# Mutating a nanobody against a GUN4 domain-containing protein

The target was a GUN4 domain-containing protein: MSQQLPDEHYQTLSNYLESNQWKEADQATTLLMQQSSTDLLILDELWTRFSAGRFGFSIQSQIWQEVGCAIAAPPHYNYSSSWESGDSDFEQEKIDKFAQRVGWINNRSQWVGYEDLNFSLNAPYGHLPIGHGRSMGSLIRRFSYIVAAKNV

The starting nanobody, numbered sequentially along its chain, was: QVQLQESGGGLVMTGGSLRLSCAVSGRTDSIDAMAWFRQAPGKEREFVSGMELDSNDTYSADSVKDRFTISRDKTKNTVYLQMNSLKPEDTAVYYCAAIVNPWFFNLSRPEQYDYWGQGTQVTVSS

This is the structural model for those sequences.
């Protein structure tokens, strides 16, 4: 495990994942992502490993690309970006397809509330983690970074 | 409840600068994002610049990205829009807006904003 922070947030996340406490694992992931020194690749490795490939940013980024969502170039997790409102409408349609694939939108085309998400291994591939940064721009940056780092 | 009050608008010559302020009061700990929108007469309200308050990530419309900068002073609960190299087409009423506790949001969509200020007029003369 890469040594990124002196605190125990990675160990706490690992413990939740190992004990199948998926909601607590997501909440720990959210806290870790709010720290600028957090390594998203470490988070992805933990989620992928403990979910046997069901969850993780890498699974989500694969689905993100399959539905045609935007990939920024160069990929930077923590930088400012801009877009036209027309571009954001186009990306919203693709993000809705992504959300449907990972189960963030239900079969009645409604965004599922956080407390109603499926925090179990019965959830769709890529359902977790939700993590921090749920805006369109944040998701584009997150998955652009993962794609670049993992050649996904 | 969140209240937003804009200030700093006025008349400015082409090429000039203005700084708009949005004073935020009420339950400020529940705000996820803030943005500036503008509306010229006979036009729809359009996104100018926005900020995610947890990450401090910022986003701007392409028409202003090289000239306008959104920023925040957490100690004063105030969000700013620094407007440089102003043009006559920047003439509009500028609105501050806030998003409170969404699951997912798109900063550029005005229907996703829960609270709005009353607006401040910016007029750019040639």
């Amino acid at each position: 495990m890469s040594q990124q922070l002196p605190d125990e947030h990675y160990q706490t996340l690992s413990n939740y994942l190992e004990s199948n406490q998926w909601k607590e694992a997501d909440q720990a992931t959210t806290l870790l992502m709010q720290q600028s020194s957090t390594d998203l690749l470490i988070l992805d490795e933990l989620w992928t490993r403990f979910s046997a490939g069901r969850f993780g940013f890498s699974i989500q980024s694969q689905i993100w690309q399959e539905v045609g969502c935007a990939i920024a170039a160069p990929p930077h997790y923590n930088y400012s970006s801009s877009w036209e409102s027309g571009d954001s409408d186009f990306e919203q349609e693709k993000i809705d397809k992504f959300a449907q694939r990972v189960g963030w939108i239900n079969n009645r085309s409604q965004w599922v509330g956080y407390e109603d998400l499926n925090f179990s291994l019965n959830a769709p591939y890529g359902h977790l983690p939700i993590g921090h940064g749920r805006s369109m721009g944040s998701l584009i940056r997150r998955f652009s970074y993962i794609v670049a780092a993992k050649n996904v | 409840q969140v209240q937003l009050q804009e200030s700093g608008g006025g008349l400015v010559m082409t090429g000039g600068s203005l700084r708009l302020s949005c004073a935020v009061s009420g339950r400020t700990d529940s705000i996820d994002a803030m943005a500036w929108f503008r509306q010229a007469p006979g036009k729809e309200r359009e996104f100018v610049s926005g900020m995610e308050l947890d990450s401090n990530d910022t986003y701007s419309a392409d028409s202003v990205k090289d000239r306008f900068t959104i920023s925040r002073d957490k100690t004063k609960n105030t969000v700013y829009l620094q407007m440089n190299s102003l043009k006559p087409e920047d003439t509009a009423v500028y609105y501050c807006a806030a998003i409170v506790n969404p699951w997912f949001f798109n900063l550029s969509r005005p229907e996703q904003y829960d609270y709005w200020g009353q607006g401040t007029q910016v007029t750019v003369s040639s």

All structures and outcomes here were computed from models of the binding interface, not measured.

## Asn101Tyr

Asn101, in the binder's CDR3 loop, made no consistent contact with the target. Replacing it with tyrosine was computed to be unfavorable, and the starting design remained the reference. The mutant could not be placed reliably on the target, so no contacts explain the loss.

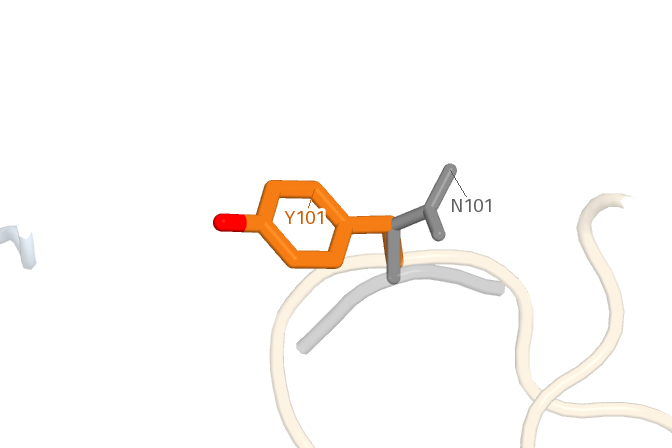
Asn101Tyr overlaid on the reference pose, with the old side chain gray, the new one orange, and no target residue (otherwise blue) near enough to draw. Each close-up shows one of several predicted models, with close polar atoms joined by dashes; the text counts only contacts that most of the models share.

## Trp103Ile

Trp103 in CDR3 lay against the target's Trp104, Trp111, Val112, Gly113, Ile130 and Arg134, and hydrogen-bonded to the Val112 backbone. With isoleucine there, predicted binding improved, and this mutant became the reference.

The nanobody shifted, and Ile103 nestled among target residues Trp104, Trp111, Tyr114, Leu117 and Ile130. A compact, branched side chain probably fitted this hydrophobic pocket well enough to outweigh the lost hydrogen bond.

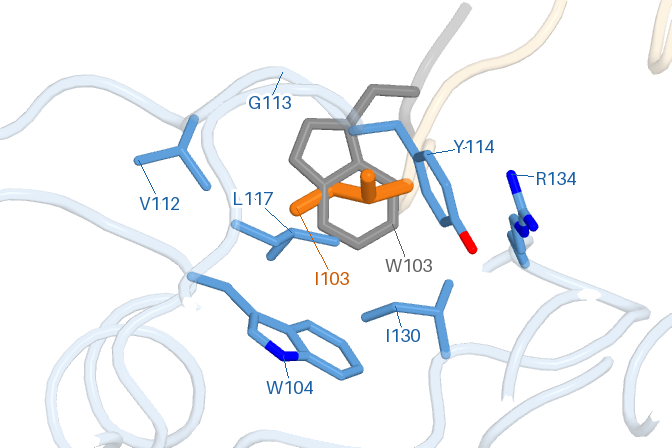
Trp103Ile among target residues Trp104, Val112, Tyr114, Leu117, Ile130 and Arg134.

## Asn106Ser

CDR3's Asn106 hydrogen-bonded to the target's Gln92 and touched its Met136. Serine left predicted binding essentially unchanged and was not kept.

Ser106 found no lasting partner, but the pose moved and the binder's Asn101 gained a hydrogen bond to target Arg134, which may have offset the loss.

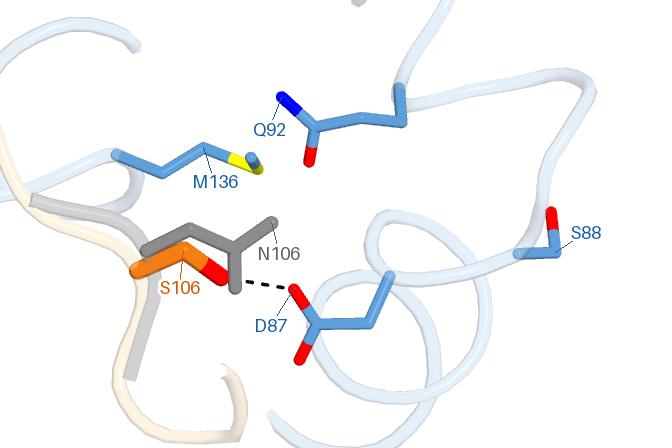
Asn106Ser beside target residues Asp87, Ser88, Gln92 and Met136.

## Phe105Gln

Phe105 in CDR3 rested on the target's Arg134 and Ser135, while its backbone paired with those of Arg134 and Met136. The glutamine mutant ranked about level with the reference, which stayed in place.

Gln105 kept the packing and the Arg134 backbone bond, suggesting that an aromatic ring was not essential. Binder residues 105 and 106 both lost contact with target Met136, while Asn101 gained a hydrogen bond to target Arg134.

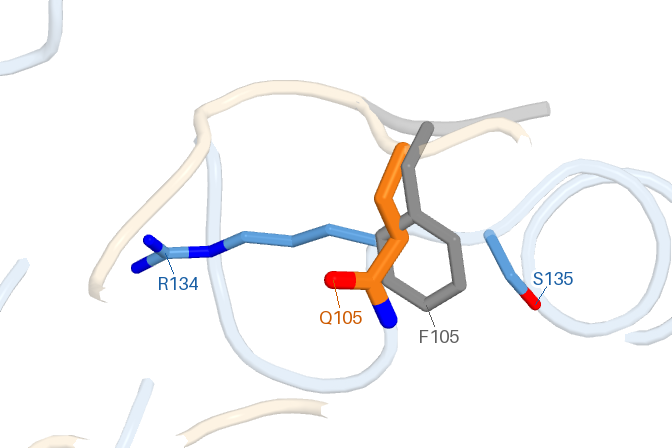
Phe105Gln next to target residues Arg134 and Ser135.

## Ile103Trp, Asn106Asp and Leu107Ile

Three CDR3 residues changed together. Ile103 had occupied the hydrophobic pocket, Asn106 had contacted target Gln92 and Met136, and Leu107 had no regular partner. Predicted binding was reduced, and the mutations were dropped.

No dependable pose emerged. Restoring tryptophan reversed an earlier gain, but its effect could not be separated from those of the other mutations.

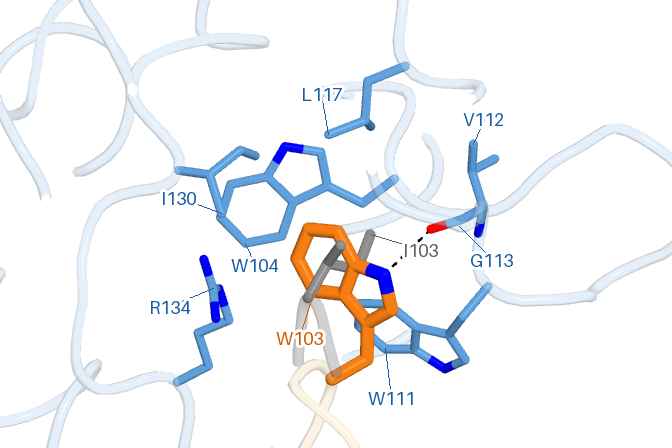
Ile103Trp with target residues Trp104, Trp111, Val112, Leu117, Ile130 and Arg134.

## Ser108Phe

Ser108 in CDR3 formed a hydrogen bond with the target's Ser88. The phenylalanine mutant ranked higher and took over as the reference.

In a shifted pose, the ring leaned on target Trp83 and Ser88. The binder's Phe104 also reached target Gln92, while its Glu52 lost a hydrogen bond to target Ser138. Covering the broad aromatic surface of Trp83 was probably worth more than a small polar contact.

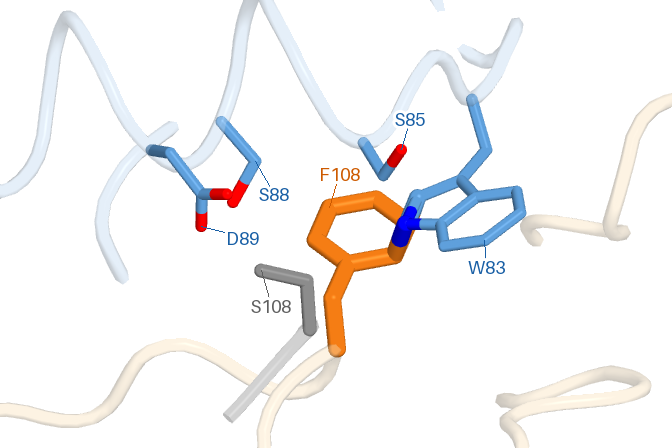
Ser108Phe near target residues Trp83, Ser85, Ser88 and Asp89.

## Asp57Glu, Phe105Gly and Phe108Ser

Asp57 in CDR2 touched target Tyr79, Phe105 lay along target Arg134 to Met136, and Phe108 covered target Trp83 and Ser88. Changing all three was computed to be strongly unfavorable, so the reference stood.

The modelled placement was too uncertain to show contacts. Losing two rings and loosening CDR3 with glycine are plausible causes, though no single mutation can be blamed.

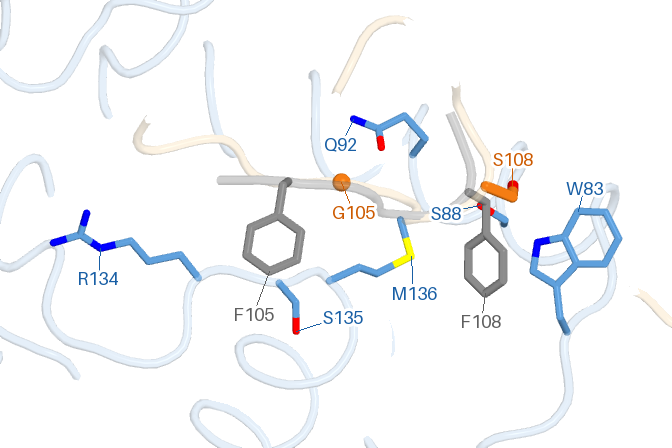
Phe105Gly and Phe108Ser overlaid on the reference pose, with target residues Trp83, Ser88, Gln92, Arg134, Ser135 and Met136.

## Asn106Phe

The binder's Asn106 now hydrogen-bonded to target Ser88 and Gln92 and touched Met136. With phenylalanine in its place, the mutant ranked lower and was set aside.

The ring met target Ile95 and Met136 but could make neither hydrogen bond. Binder Phe104 lost its contact with target Gln92, although Glu52 regained its bond to target Ser138. In this pose, the added packing apparently did not repay those losses.

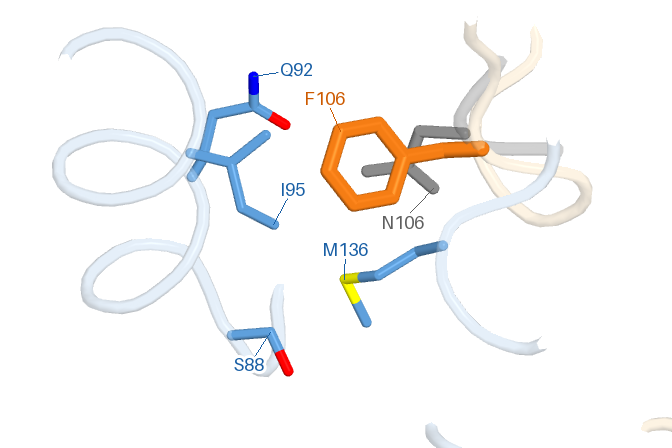
Asn106Phe among target residues Ser88, Gln92, Ile95 and Met136.

## Asp57Glu, Ile103Trp and Phe108Gly

In the reference, Asp57 touched target Tyr79, Ile103 sat in the hydrophobic pocket, and Phe108 lay on target Trp83 and Ser88. The triple mutation sharply reduced predicted binding and was discarded.

Glu57 formed a salt bridge with target Arg141, and Trp103 recovered its bond to the target's Val112 backbone. However, the tryptophan missed target Tyr114 and Leu117, and Gly108 only grazed target Trp83. The polar gains probably could not replace the packing lost at both sites.

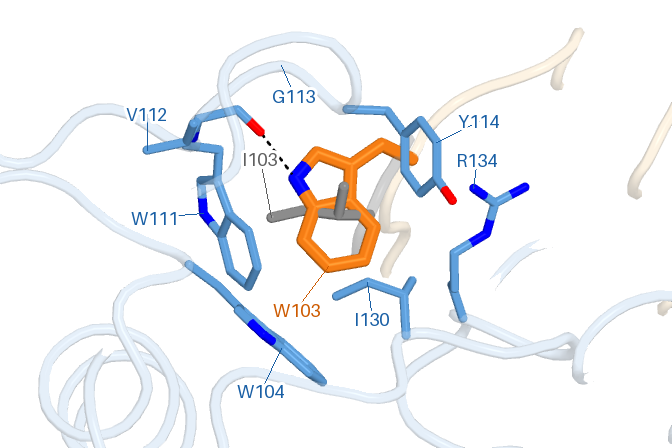
Ile103Trp beside target residues Trp104, Trp111, Val112, Tyr114, Ile130 and Arg134.

## Ser55Val, Tyr59Pro and Asn106Phe

In CDR2, Ser55 had no stable contact, while Tyr59 hydrogen-bonded to target Tyr79 and lay against it and Ser81. Asn106 still engaged target Ser88, Gln92 and Met136. This mutant ranked far higher, and all three mutations entered the reference.

Val55 met target His132, Pro59 had no consistent partner, and Phe106 again touched target Ile95 and Met136. The nanobody shifted, bringing its Glu52 against target Gly133 and into hydrogen bonds with the Arg134 and Ser135 backbones. Binder Asp54 gave up packing and a hydrogen bond with His132, and framework Asp62 moved away from the like charge of target Glu84.

Since Asn106Phe alone had been unfavorable, the CDR2 mutations probably enabled a better overall fit, though their separate roles remained unknown.

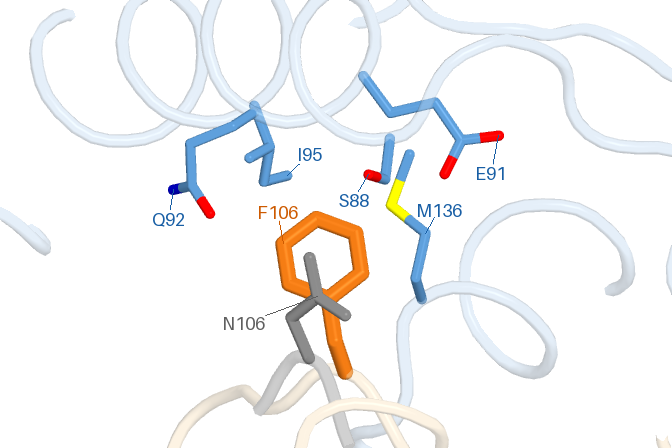
Asn106Phe with target residues Ser88, Glu91, Gln92, Ile95 and Met136.

## Arg109Trp

Arg109 in CDR3 hydrogen-bonded to the target's Gln92. Tryptophan was computed to be highly unfavorable and was not adopted.

The pose moved, and the indole lay on target Ser88 and Gln92 without that bond. This polar region, with acidic residues nearby, likely suited a flexible, positively charged side chain better.

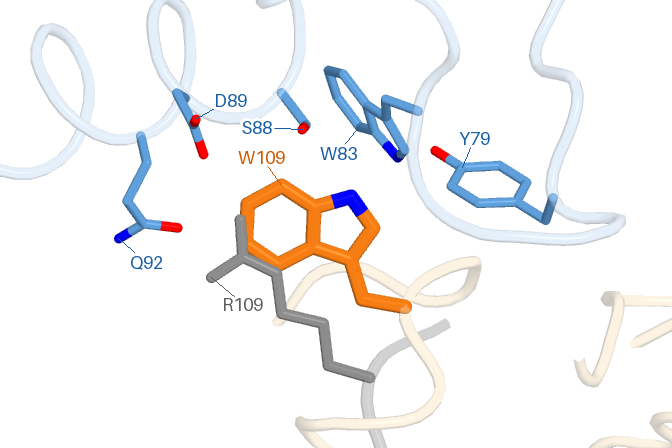
Arg109Trp near target residues Tyr79, Trp83, Ser88, Asp89 and Gln92.

## Phe105Trp

The binder's Phe105 still rested on target Arg134 and Ser135, with backbone bonds to Arg134 and Met136. Predicted binding was greatly reduced with tryptophan, so phenylalanine stayed.

Trp105 kept the packing but lost the Met136 bond, and binder Asp54 lost a backbone hydrogen bond to target His132. Glutamine had shed the same Met136 bond without penalty, so the larger ring's bulk seems the likelier cause.

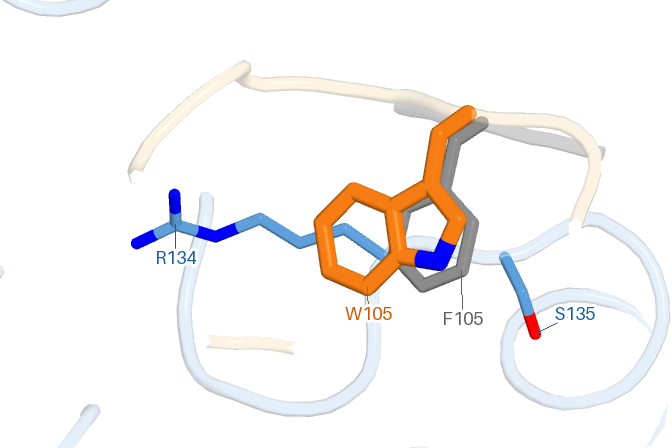
Phe105Trp alongside target residues Arg134 and Ser135.

## Leu107Ile

Leu107 in CDR3 had no persistent contact with the target. Exchanging it for isoleucine was computed to be roughly neutral, and the reference kept leucine.

Ile107 found no partner either, which probably explains the indifference, although neighboring Phe108 picked up a contact with target Tyr79.

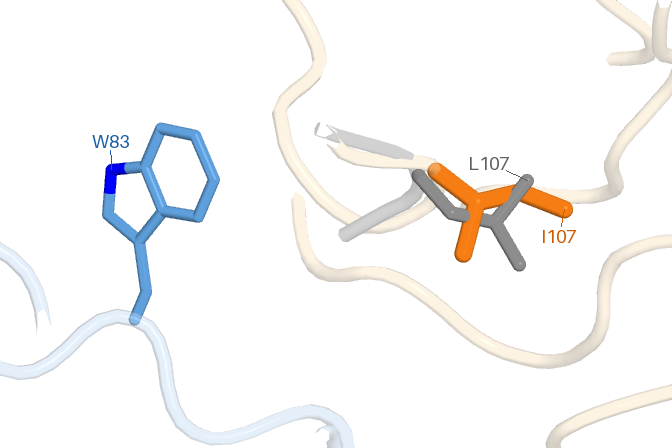
Leu107Ile with target residue Trp83.

## Pro102Arg

Pro102 in CDR3 hydrogen-bonded through its backbone to the target's Arg134. Arginine improved predicted binding and was carried forward.

The backbone bond persisted, and binder Phe108 gained a contact with target Tyr79. That contact had also appeared in the neutral Leu107Ile mutant, and the arginine side chain made none of its own, so the contacts do not explain the gain.

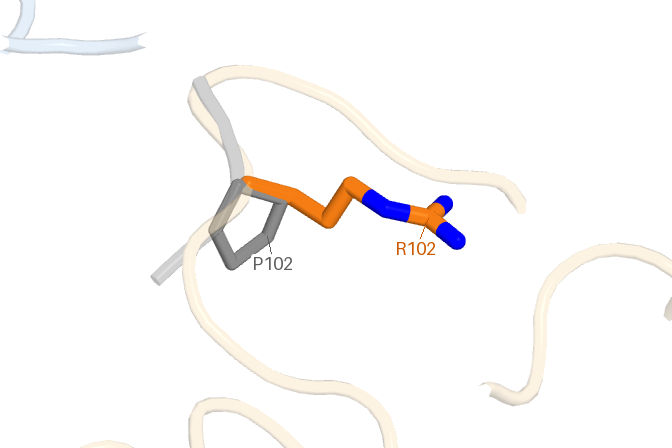
Pro102Arg, with no target residue near enough to draw.

## Phe106Ile

The binder's Phe106 lay against target Gln92, Ile95 and Met136. The isoleucine mutant ranked about the same, leaving the reference in place.

Ile106 touched only Met136, which binder Phe108 now reached too. The binder's Leu53 and Asp62 lost hydrogen bonds to target His132 and Asn78, respectively. A smaller hydrophobic side chain apparently sufficed in this pose.

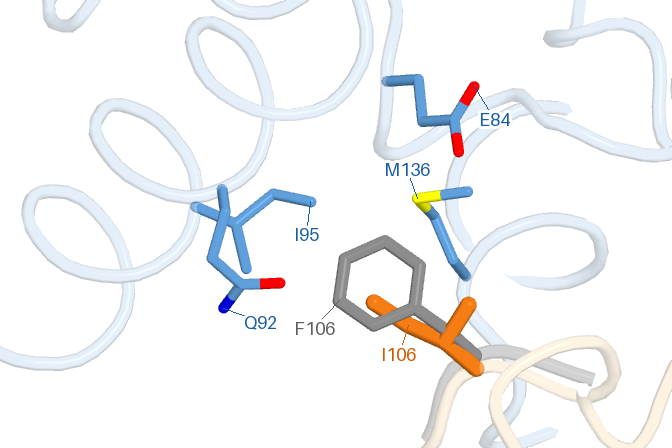
Phe106Ile among target residues Glu84, Gln92, Ile95 and Met136.

## The resulting design

The best design carried Ser55Val, Tyr59Pro, Pro102Arg, Trp103Ile, Asn106Phe and Ser108Phe. It ranked far higher than the start, and its interface was modelled with confidence.

Its sequence was: QVQLQESGGGLVMTGGSLRLSCAVSGRTDSIDAMAWFRQAPGKEREFVSGMELDVNDTPSADSVKDRFTISRDKTKNTVYLQMNSLKPEDTAVYYCAAIVNRIFFFLFRPEQYDYWGQGTQVTVSS

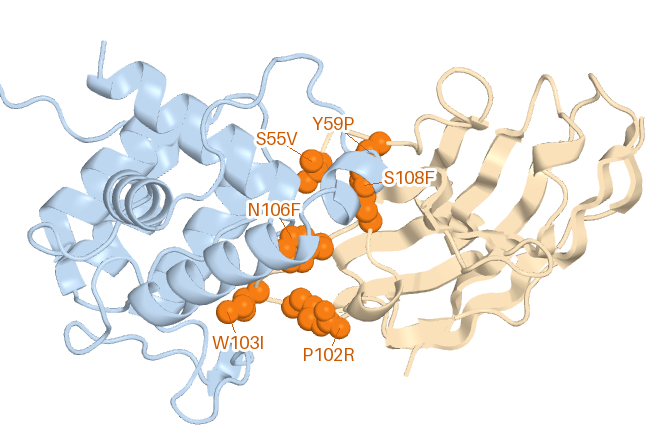
The final complex, with the target pale blue, the binder pale orange, and side chains that differ from the start as orange spheres.

## What this target wants from a binder

The predictions favored a hydrophobic CDR3 with carefully sized side chains. Isoleucine at 103 suited the pocket formed by target Trp104, Tyr114, Leu117 and Ile130, and phenylalanine at 108 suited target Trp83. Binder Phe104, never mutated, covered target Ile95, Trp111, Met136 and Leu139. Position 106 accepted phenylalanine or isoleucine once Val55 and Pro59 were present.

The favored polar contacts came from the backbones of binder residues 102 and 105 at target Arg134, and from Glu52 at the target's Arg134, Ser135 and Ser138. Binder Asp57 paired with target Arg141, while Arg109 engaged target Glu84 and Gln92. Arginine was preferred to proline at 102, for unclear reasons.

The predictions disfavored tryptophan at binder positions 103, 105 and 109, tyrosine at 101, and combinations that stripped the ring from 108.